# Side-chain changes in a minibinder against an MmcB family protein

A protein surface that mixes nonpolar and charged side chains poses a chemical problem: a binder must shield the former from water without stranding the latter. The site considered here belonged to an MmcB family DNA repair protein from Lactobacillaceae, and the binder was a helical minibinder of 64 residues.

Target sequence, possibly a single domain: MKTALTKEIELALIYSTKSKKGVYGALEVTPTKTSYGPGYERCDYVTFGSNSEIVCYEIKVSISDFESKNKQTYLGDKNYLVIPKKLLDDVRKTHKLRSGIGIISYDCGTFKIEKRCSRRNVNISERVALLEGIARAACRELEK

Starting binder: QSLENLADEIKEALKASDASYSSSFASLLTKVMKKLESMSEETKELIEAVIEAYKELIEEAKKQ

Predicted complex (target, then binder):
Amino acid sequence: MKTALTKEIELALIYSTKSKKGVYGALEVTPTKTSYGPGYERCDYVTFGSNSEIVCYEIKVSISDFESKNKQTYLGDKNYLVIPKKLLDDVRKTHKLRSGIGIISYDCGTFKIEKRCSRRNVNISERVALLEGIARAACRELEK
Amino acid sequence: QSLENLADEIKEALKASDASYSSSFASLLTKVMKKLESMSEETKELIEAVIEAYKELIEEAKKQ
Repeated sequence: MKTALTKEIELALIYSTKSKKGVYGALEVTPTKTSYGPGYERCDYVTFGSNSEIVCYEIKVSISDFESKNKQTYLGDKNYLVIPKKLLDDVRKTHKLRSGIGIISYDCGTFKIEKRCSRRNVNISERVALLEGIARAACRELEK
Repeated sequence: QSLENLADEIKEALKASDASYSSSFASLLTKVMKKLESMSEETKELIEAVIEAYKELIEEAKKQ
């Protein structure tokens, strides 16, 4: 079960996506290769839009969650950690966020870019995996 | 431009595609076709955009 704050951040991300023409979002995207064994991990929120750009967002709402596991997908063209503003100083002090991953803070419905991400080179295999995962997540919404 | 037209184009492209991509697309197309009637317009637009992007990847791969 997701925490209330996690759900709040997810809804805010969806709302932010809807304000952008030609950009779509999907929750809980697992790229096509299975997560069993060496497969891909689930990404909390993924957008797809302009110029076929894929942006991946990982939501962490506690420092223990951020530190408990360093295995995140971050497979998009751009990748962000999304955290409540109150965690920003704690996350920065860890020095555990990989180079190139951006930071977006959330505070009462508002997002702020605290650190810009780097654009990465997404190879064809990763892009296929992400695109199919996005479509599968969209189809899964119909089952609810 | 309709989702049905795109699905037909992908079926034809699957005949010419790399085996690993063909298997992945076959699974995706099966899910899309099973759920087509129940999709909202927003979901159809997302699926169409994804399928179009995949088509572009196939075209780019042909150019090498």

All structures and binding effects came from computation rather than measurement. In each round, a script applied changes to the template, meaning the best design so far. The first template, the starting binder, could not be placed reliably on the target.

## Round 1: L28→P + L57→H

Judged against the template, L28→P + L57→H conferred diminished predicted binding. Neither design had a dependable pose, so contacts could not explain the result, although proline may have disrupted binder helix 2. The changes were discarded.

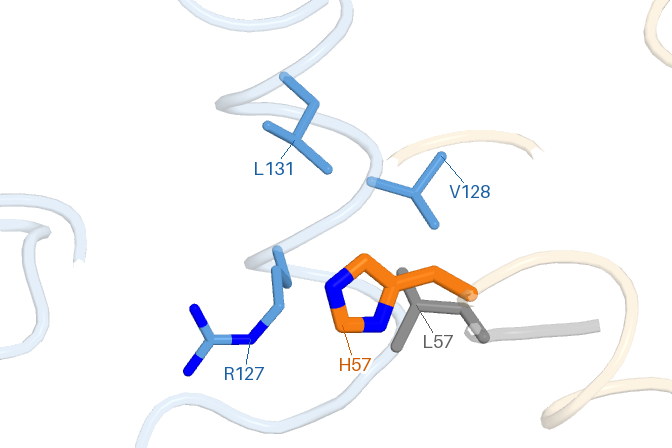
L57→H near target R127, V128 and L131, with the old side chain in gray, the new one in orange and target residues in blue. The close-ups each come from a single predicted structure, whose polar contacts are dashed; the text goes by what most predictions agree on, which may be fewer bonds.

## Round 2: S38→M + T43→F

If S38→M + T43→F were made, binding would probably be compromised. Exchanging two small hydroxyl side chains for larger nonpolar ones left the binder's placement unresolved, with no contacts to interpret. The starting template was retained.

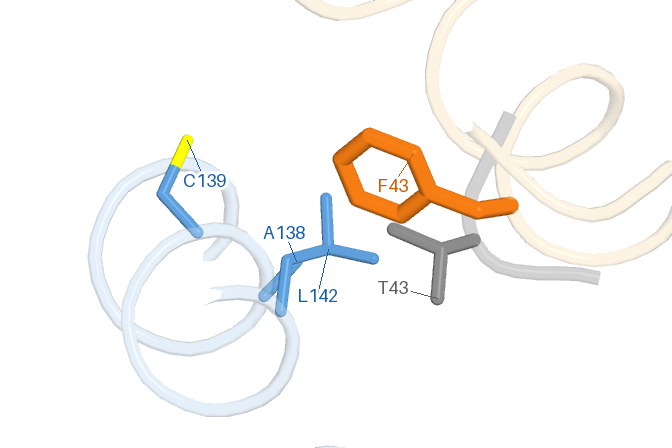
T43→F beside target A138, C139 and L142.

## Round 3: F25→Y + K35→R

The complex bearing F25→Y + K35→R was predicted to be looser than the template's. These helix 2 changes preserved an aromatic ring and a positive charge, and without a credible pose their cost went unexplained. Neither was kept.

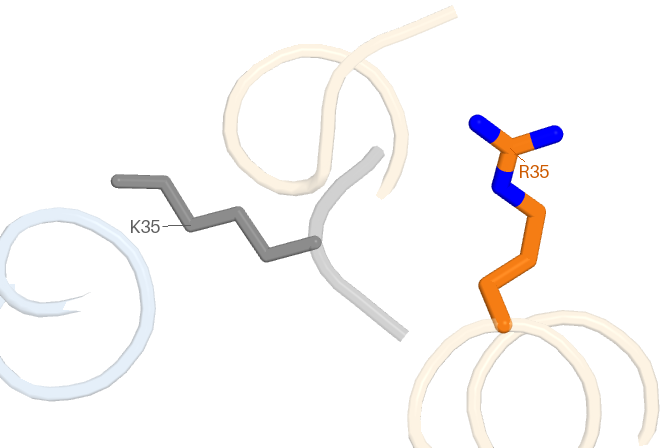
K35→R, with the old binder laid onto the new pose and no target residue near enough to draw.

## Round 4: L36→F + M39→Y

Relative to the template, L36→F + M39→Y conferred improved binding in the model. A defined pose emerged, in which Y39, in the loop between binder helices 2 and 3, lay against target C139, E141 and L142. Its broad ring plausibly anchored the loop at the end of the target helix. Binder F36 made no consistent target contact but might have contributed through the fold. Both changes entered the template.

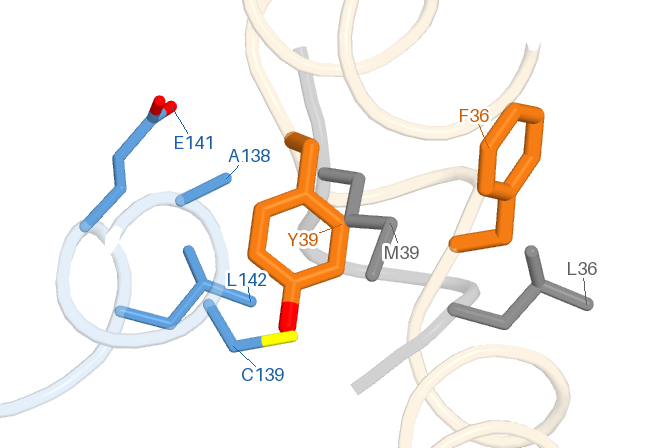
M39→Y + L36→F with target A138, C139, E141 and L142.

## Round 5: K31→Y + Y39→V + E45→L + E56→S

With K31→Y + Y39→V + E45→L + E56→S, binding was expected to be severely compromised. The defined pose disappeared. Valine may have been too short to replace binder Y39 against target C139, E141 and L142, but the set also altered binder E45, which had rested on target Y24, and binder E56, which had grazed target S52. The template stood.

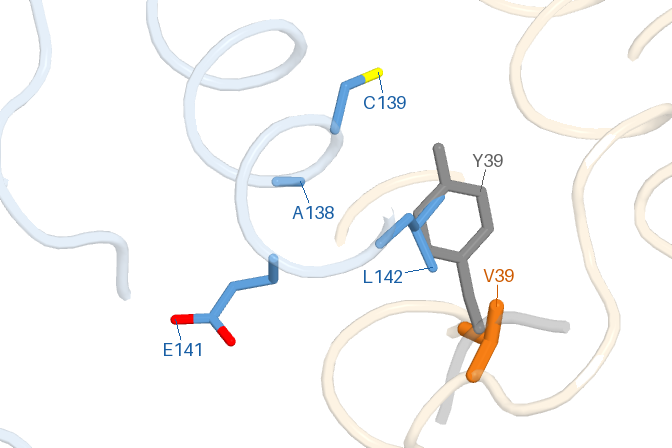
Y39→V with target A138, C139, E141 and L142.

## Round 6: S24→V + F25→M + S38→E + I51→A

The complex bearing S24→V + F25→M + S38→E + I51→A was predicted to be far tighter, and this variant became the template. In helix 2, binder F25 had contacted only target E132, whereas M25 also reached target L131 and A135, suggesting that a flexible chain fitted this nonpolar patch better than a rigid ring. Binder V24 traded serine's hydrogen bond to target E132 for packing.

Binder position 38 stayed against target L142, and position 51 still lacked a lasting contact. Elsewhere, binder V32 met target C139, while binder Y39 and E45 gained hydrogen bonds to the target's C139 backbone and Y24, respectively. No single change could be credited.

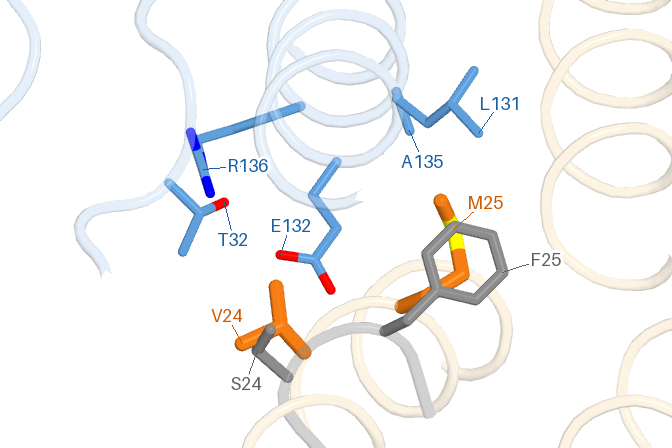
F25→M + S24→V with target T32, L131, E132, A135 and R136.

## Round 7: Y21→D + L28→D + E42→F + L57→Y

Against the template, Y21→D + L28→D + E42→F + L57→Y conferred greatly diminished predicted binding and was rejected. No reliable pose remained. Binder Y21 had covered target V128, a poor neighbor for aspartate, and phenylalanine could not reproduce the salt bridge from binder E42 to target K18. Tyrosine may also have crowded the place of binder L57 among target I124, R127 and V128.

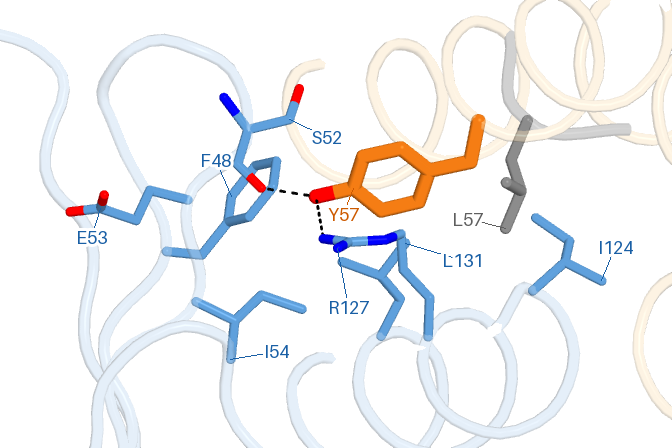
L57→Y amid target residues including F48, S52, I124, R127 and L131.

## Round 8: L28→I + A61→L

If L28→I + A61→L were made, binding would be expected to suffer, so the template was kept. Binder I28 retained leucine's contact with target R136 and added target A135. Binder L61, late in helix 3, pressed against target I124, which alanine had only brushed. The added packing did not explain the decline.

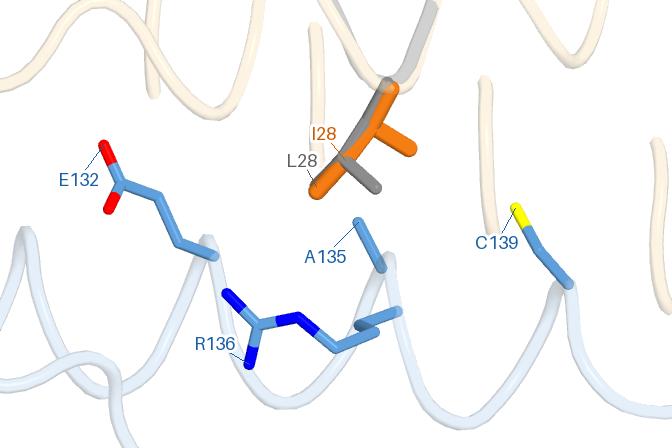
L28→I with target E132, A135, R136 and C139.

## Round 9: Y39→I + A53→M + Y54→M + L57→I

The complex bearing Y39→I + A53→M + Y54→M + L57→I was modelled as far looser, and the set was dropped. All four changes struck interface residues, and the pose became uncertain. Binder A53 had sat against target F48 and L131, perhaps leaving little room for methionine. Binder Y54 had covered target V128 and L131 while hydrogen-bonding to target E132, a dual role that methionine could not fill.

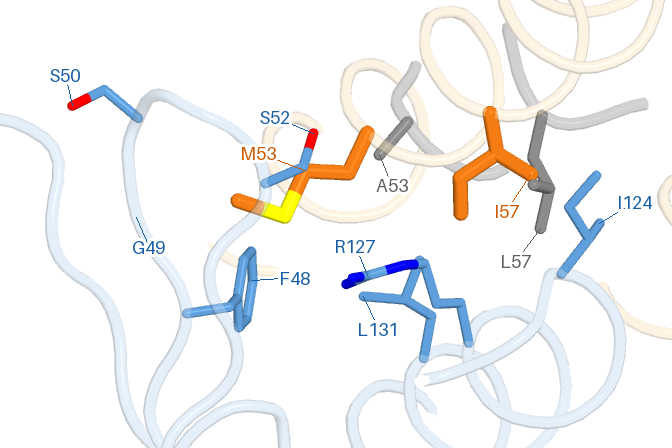
A53→M + L57→I near target F48, S52, I124, R127 and L131.

## Round 10: M25→W + L28→I + I58→N + A61→L

Compared with the template, M25→W + L28→I + I58→N + A61→L conferred much weaker computed binding. The variant could not be placed with confidence. A bulky indole may have fitted poorly where binder M25 had met target L131, E132 and A135, although the other changes clouded that inference. None was adopted.

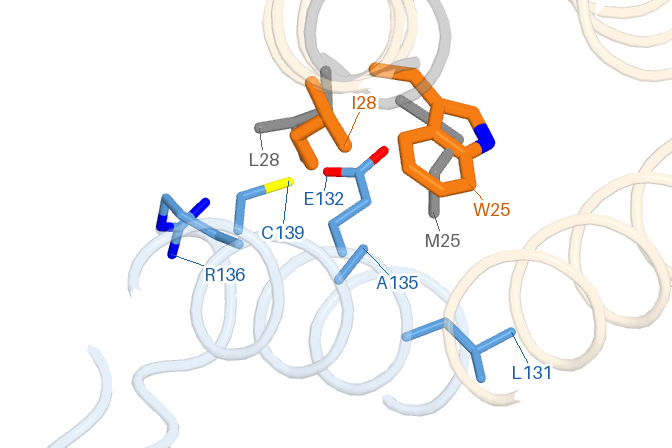
L28→I + M25→W with target L131, E132, A135, R136 and C139.

## Round 11: L28→I + K44→A

Were L28→I + K44→A made, binding would be predicted to fall sharply. The pose was lost, which the contacts did not explain: binder K44 had no regular target partner, and binder I28 had allowed a defined pose in round 8. The lysine may have mattered within the binder itself. The template was unchanged.

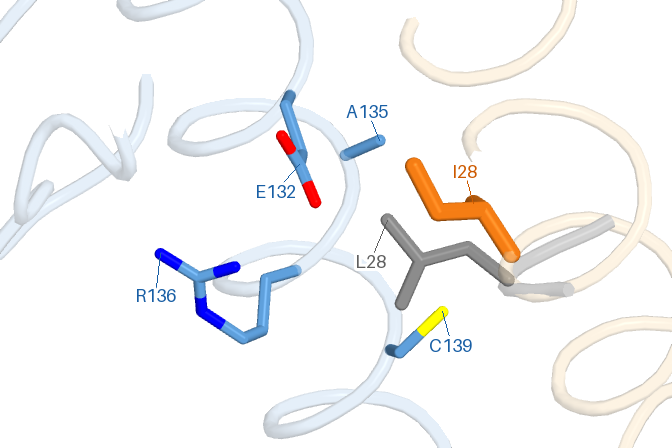
L28→I beside target E132, A135, R136 and C139.

## Round 12: E38→P + Y39→F + I47→V + Y54→D

The complex bearing E38→P + Y39→F + I47→V + Y54→D was predicted to be much looser and was not pursued. No dependable pose was found. Aspartate at binder position 54 would have put a negative charge beside target E132 while uncovering target V128 and L131. Proline may also have distorted binder helix 2, and binder F39 lacked the hydroxyl that presumably bonded to the target's C139 backbone.

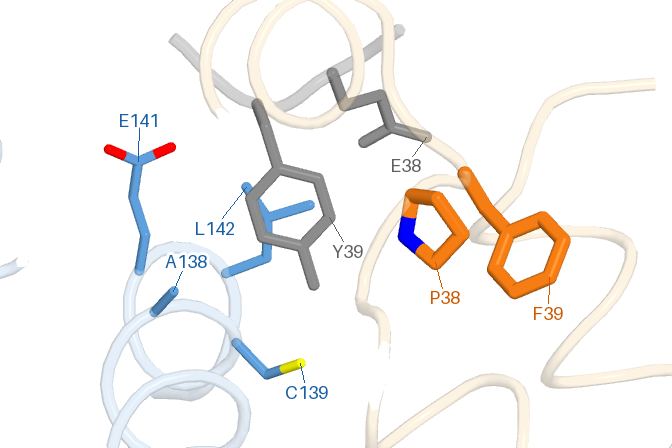
Y39→F + E38→P, with the variant laid onto the earlier design's pose, near target A138, C139, E141 and L142.

## Round 13: L28→I + K55→V

Judged against the template, L28→I + K55→V conferred essentially no change in predicted binding. Binder I28 again touched target A135 and R136, and position 55 had no persistent contact before or after. Binder K31 gained a salt bridge to target E143 while binder V32 left target C139, possibly an even trade. The template stayed.

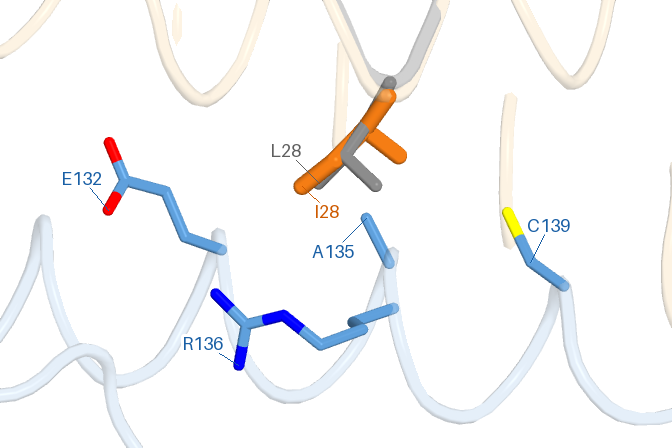
L28→I near target E132, A135, R136 and C139.

## Round 14: N5→K + L28→I + M33→L + K62→Q

With N5→K + L28→I + M33→L + K62→Q, binding was expected to improve, and all four changes were carried forward. Of the new binder residues, only I28 steadily contacted the target, at A135 and R136. Binder K31 again paired with target E143, while binder V32 and L46 lost contact with target C139 and A138, respectively.

Similar contacts had brought no gain in round 13, so they did not account for this one. The other three changes may have acted through the binder's internal packing or charge.

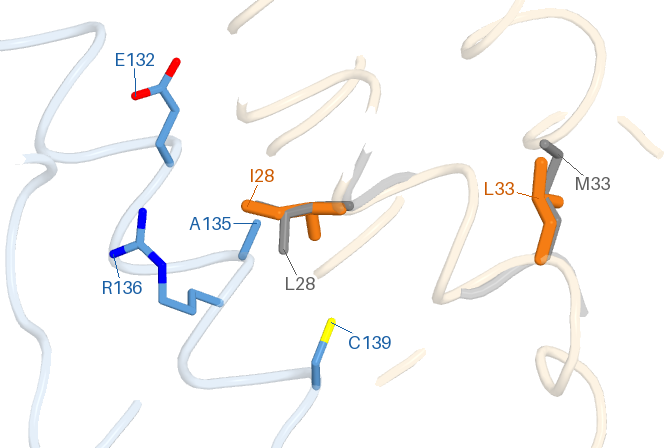
L28→I + M33→L with target E132, A135, R136 and C139.

## Round 15: K35→L + E42→L + L46→M + A61→S

The complex bearing K35→L + E42→L + L46→M + A61→S was computed to be far looser than the new template's, and the set was discarded. Its pose was unresolved. Leucine at binder position 42 could not form the salt bridge to target K18, and methionine may have disturbed the fit of binder L46 against target Y24, F48 and I134.

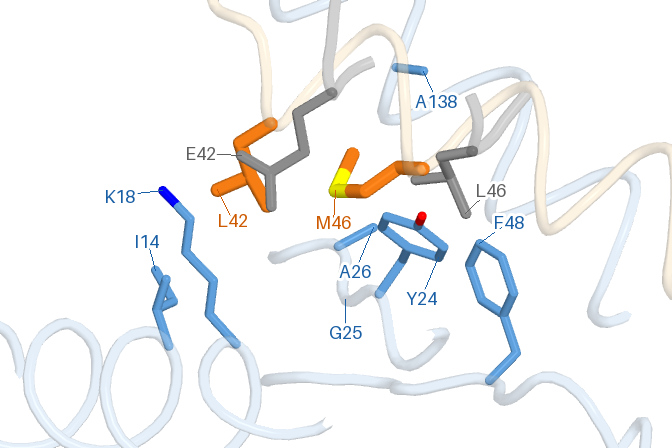
L46→M + E42→L with target residues including K18, Y24, F48 and A138.

## Round 16: I28→L + A53→L + Y54→Q + I58→T

Relative to the template, I28→L + A53→L + Y54→Q + I58→T conferred sharply diminished predicted binding. No trustworthy pose survived. Earlier templates had accommodated binder L28, so likelier causes were added bulk at binder position 53, facing target F48, and removal of the binder's Y54 ring from target V128 and L131. The template was retained.

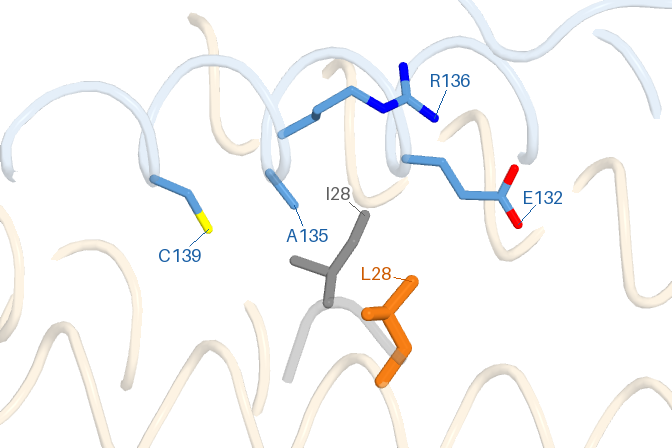
I28→L, with the variant laid onto the earlier design's pose, beside target E132, A135, R136 and C139.

## Round 17: V24→Y + E38→V + V50→W + Y54→L

If V24→Y + E38→V + V50→W + Y54→L were made, binding would be expected to deteriorate greatly. The binder no longer had a clear placement. Its V50 had nestled among target F48, L131 and I134, where tryptophan was probably too large, and leucine could not supply the hydrogen bond from binder Y54 to target E132. The changes were dropped.

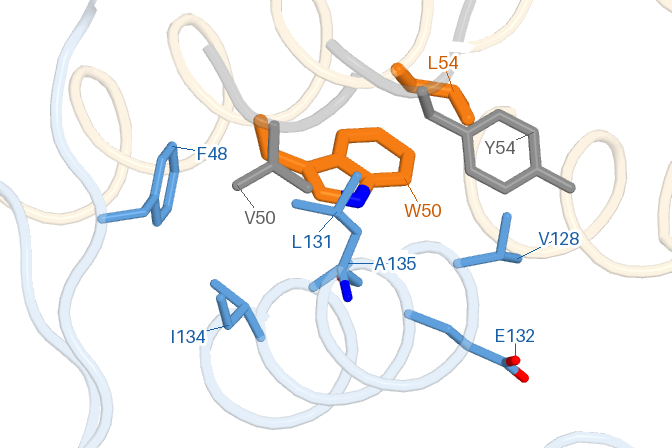
V50→W + Y54→L with target F48, V128, L131, E132, I134 and A135.

## Round 18: S22→F + K31→Q + E38→K + I47→L

The complex bearing S22→F + K31→Q + E38→K + I47→L was predicted to be far looser, leaving the template in place. The pose remained defined: binder F22 reached target V128, and binder L47 added target L142 to its contact with target A138. However, binder Q31 lost the salt bridge to target E143, and binder K38 and I28 no longer engaged target L142 and R136, respectively. The new nonpolar contacts apparently failed to offset these losses.

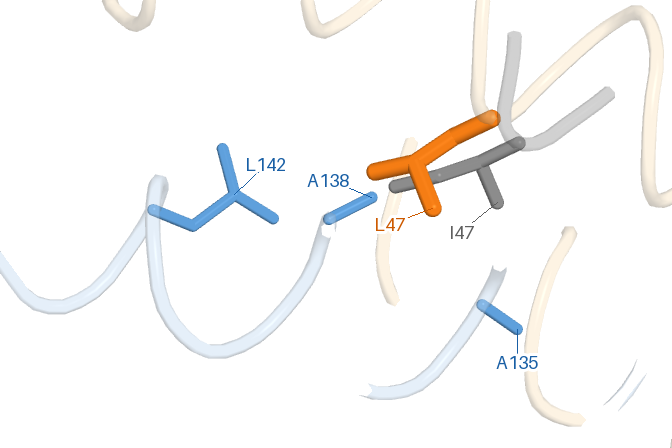
I47→L with target A135, A138 and L142.

## Round 19: V24→I + K35→E + S40→A + A53→G

Against the template, V24→I + K35→E + S40→A + A53→G conferred much poorer modelled binding and was rejected. The pose became unreliable. Alanine lacked the hydroxyl through which binder S40 had bonded to target E141, and glycine removed the methyl group facing target F48 and L131, perhaps also loosening binder helix 3. Binder E35 may additionally have been repelled by the acidic residues flanking target L142.

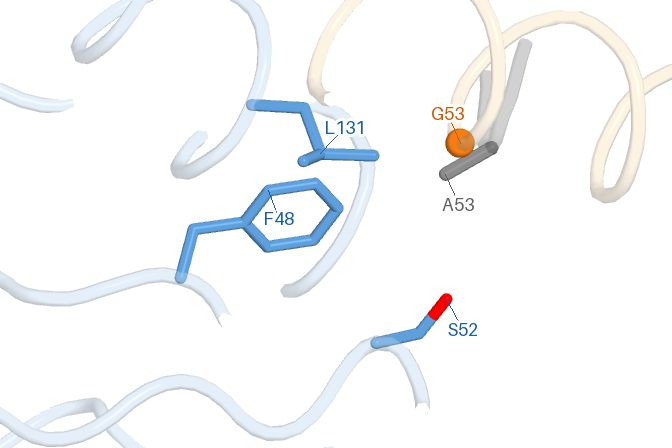
A53→G with target F48, S52 and L131.

## The final design

The best design was the round 14 template, which combined the changes from rounds 4, 6 and 14. It had a confidently modelled interface and far better predicted binding than the starting binder.

Final binder: QSLEKLADEIKEALKASDASYSSVMASILTKVLKKFEEYSEETKELIEAVAEAYKELIEEAQKQ

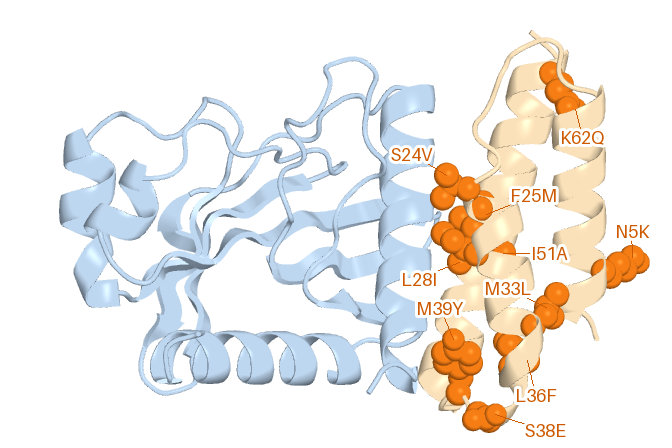
The whole final complex, with the target in pale blue, the binder in pale orange and side chains that differ from the start as orange spheres.

## What the target wanted from a binder

The predictions favored a closely fitted nonpolar face on binder helix 3. Aliphatic L46, I47, V50 and L57, with small A49 and A53, covered target Y24, F48 and the helical stretch from I124 to A138. Binder Y54 supplied both a ring for packing and a hydrogen bond to target E132. On helix 2, the favored design placed flexible M25 and branched V24 and I28 along target L131, E132, A135 and R136. In the following loop, aromatic Y39 lay on target C139, E141 and L142.

Matched polar groups bordered this core: binder K31 with target E143, binder E42 with target K18, binder E45 with target Y24, and the small hydroxyl residues S40 and T43 of the binder with target E141.

The predictions disfavored sets that enlarged binder positions 50 or 53, put tryptophan at 25, replaced Y39 or Y54, removed a salt bridge, or introduced proline or glycine into a helix. Because every round combined changes, these preferences remained inferences, and added nonpolar contact alone was an unreliable guide to predicted binding.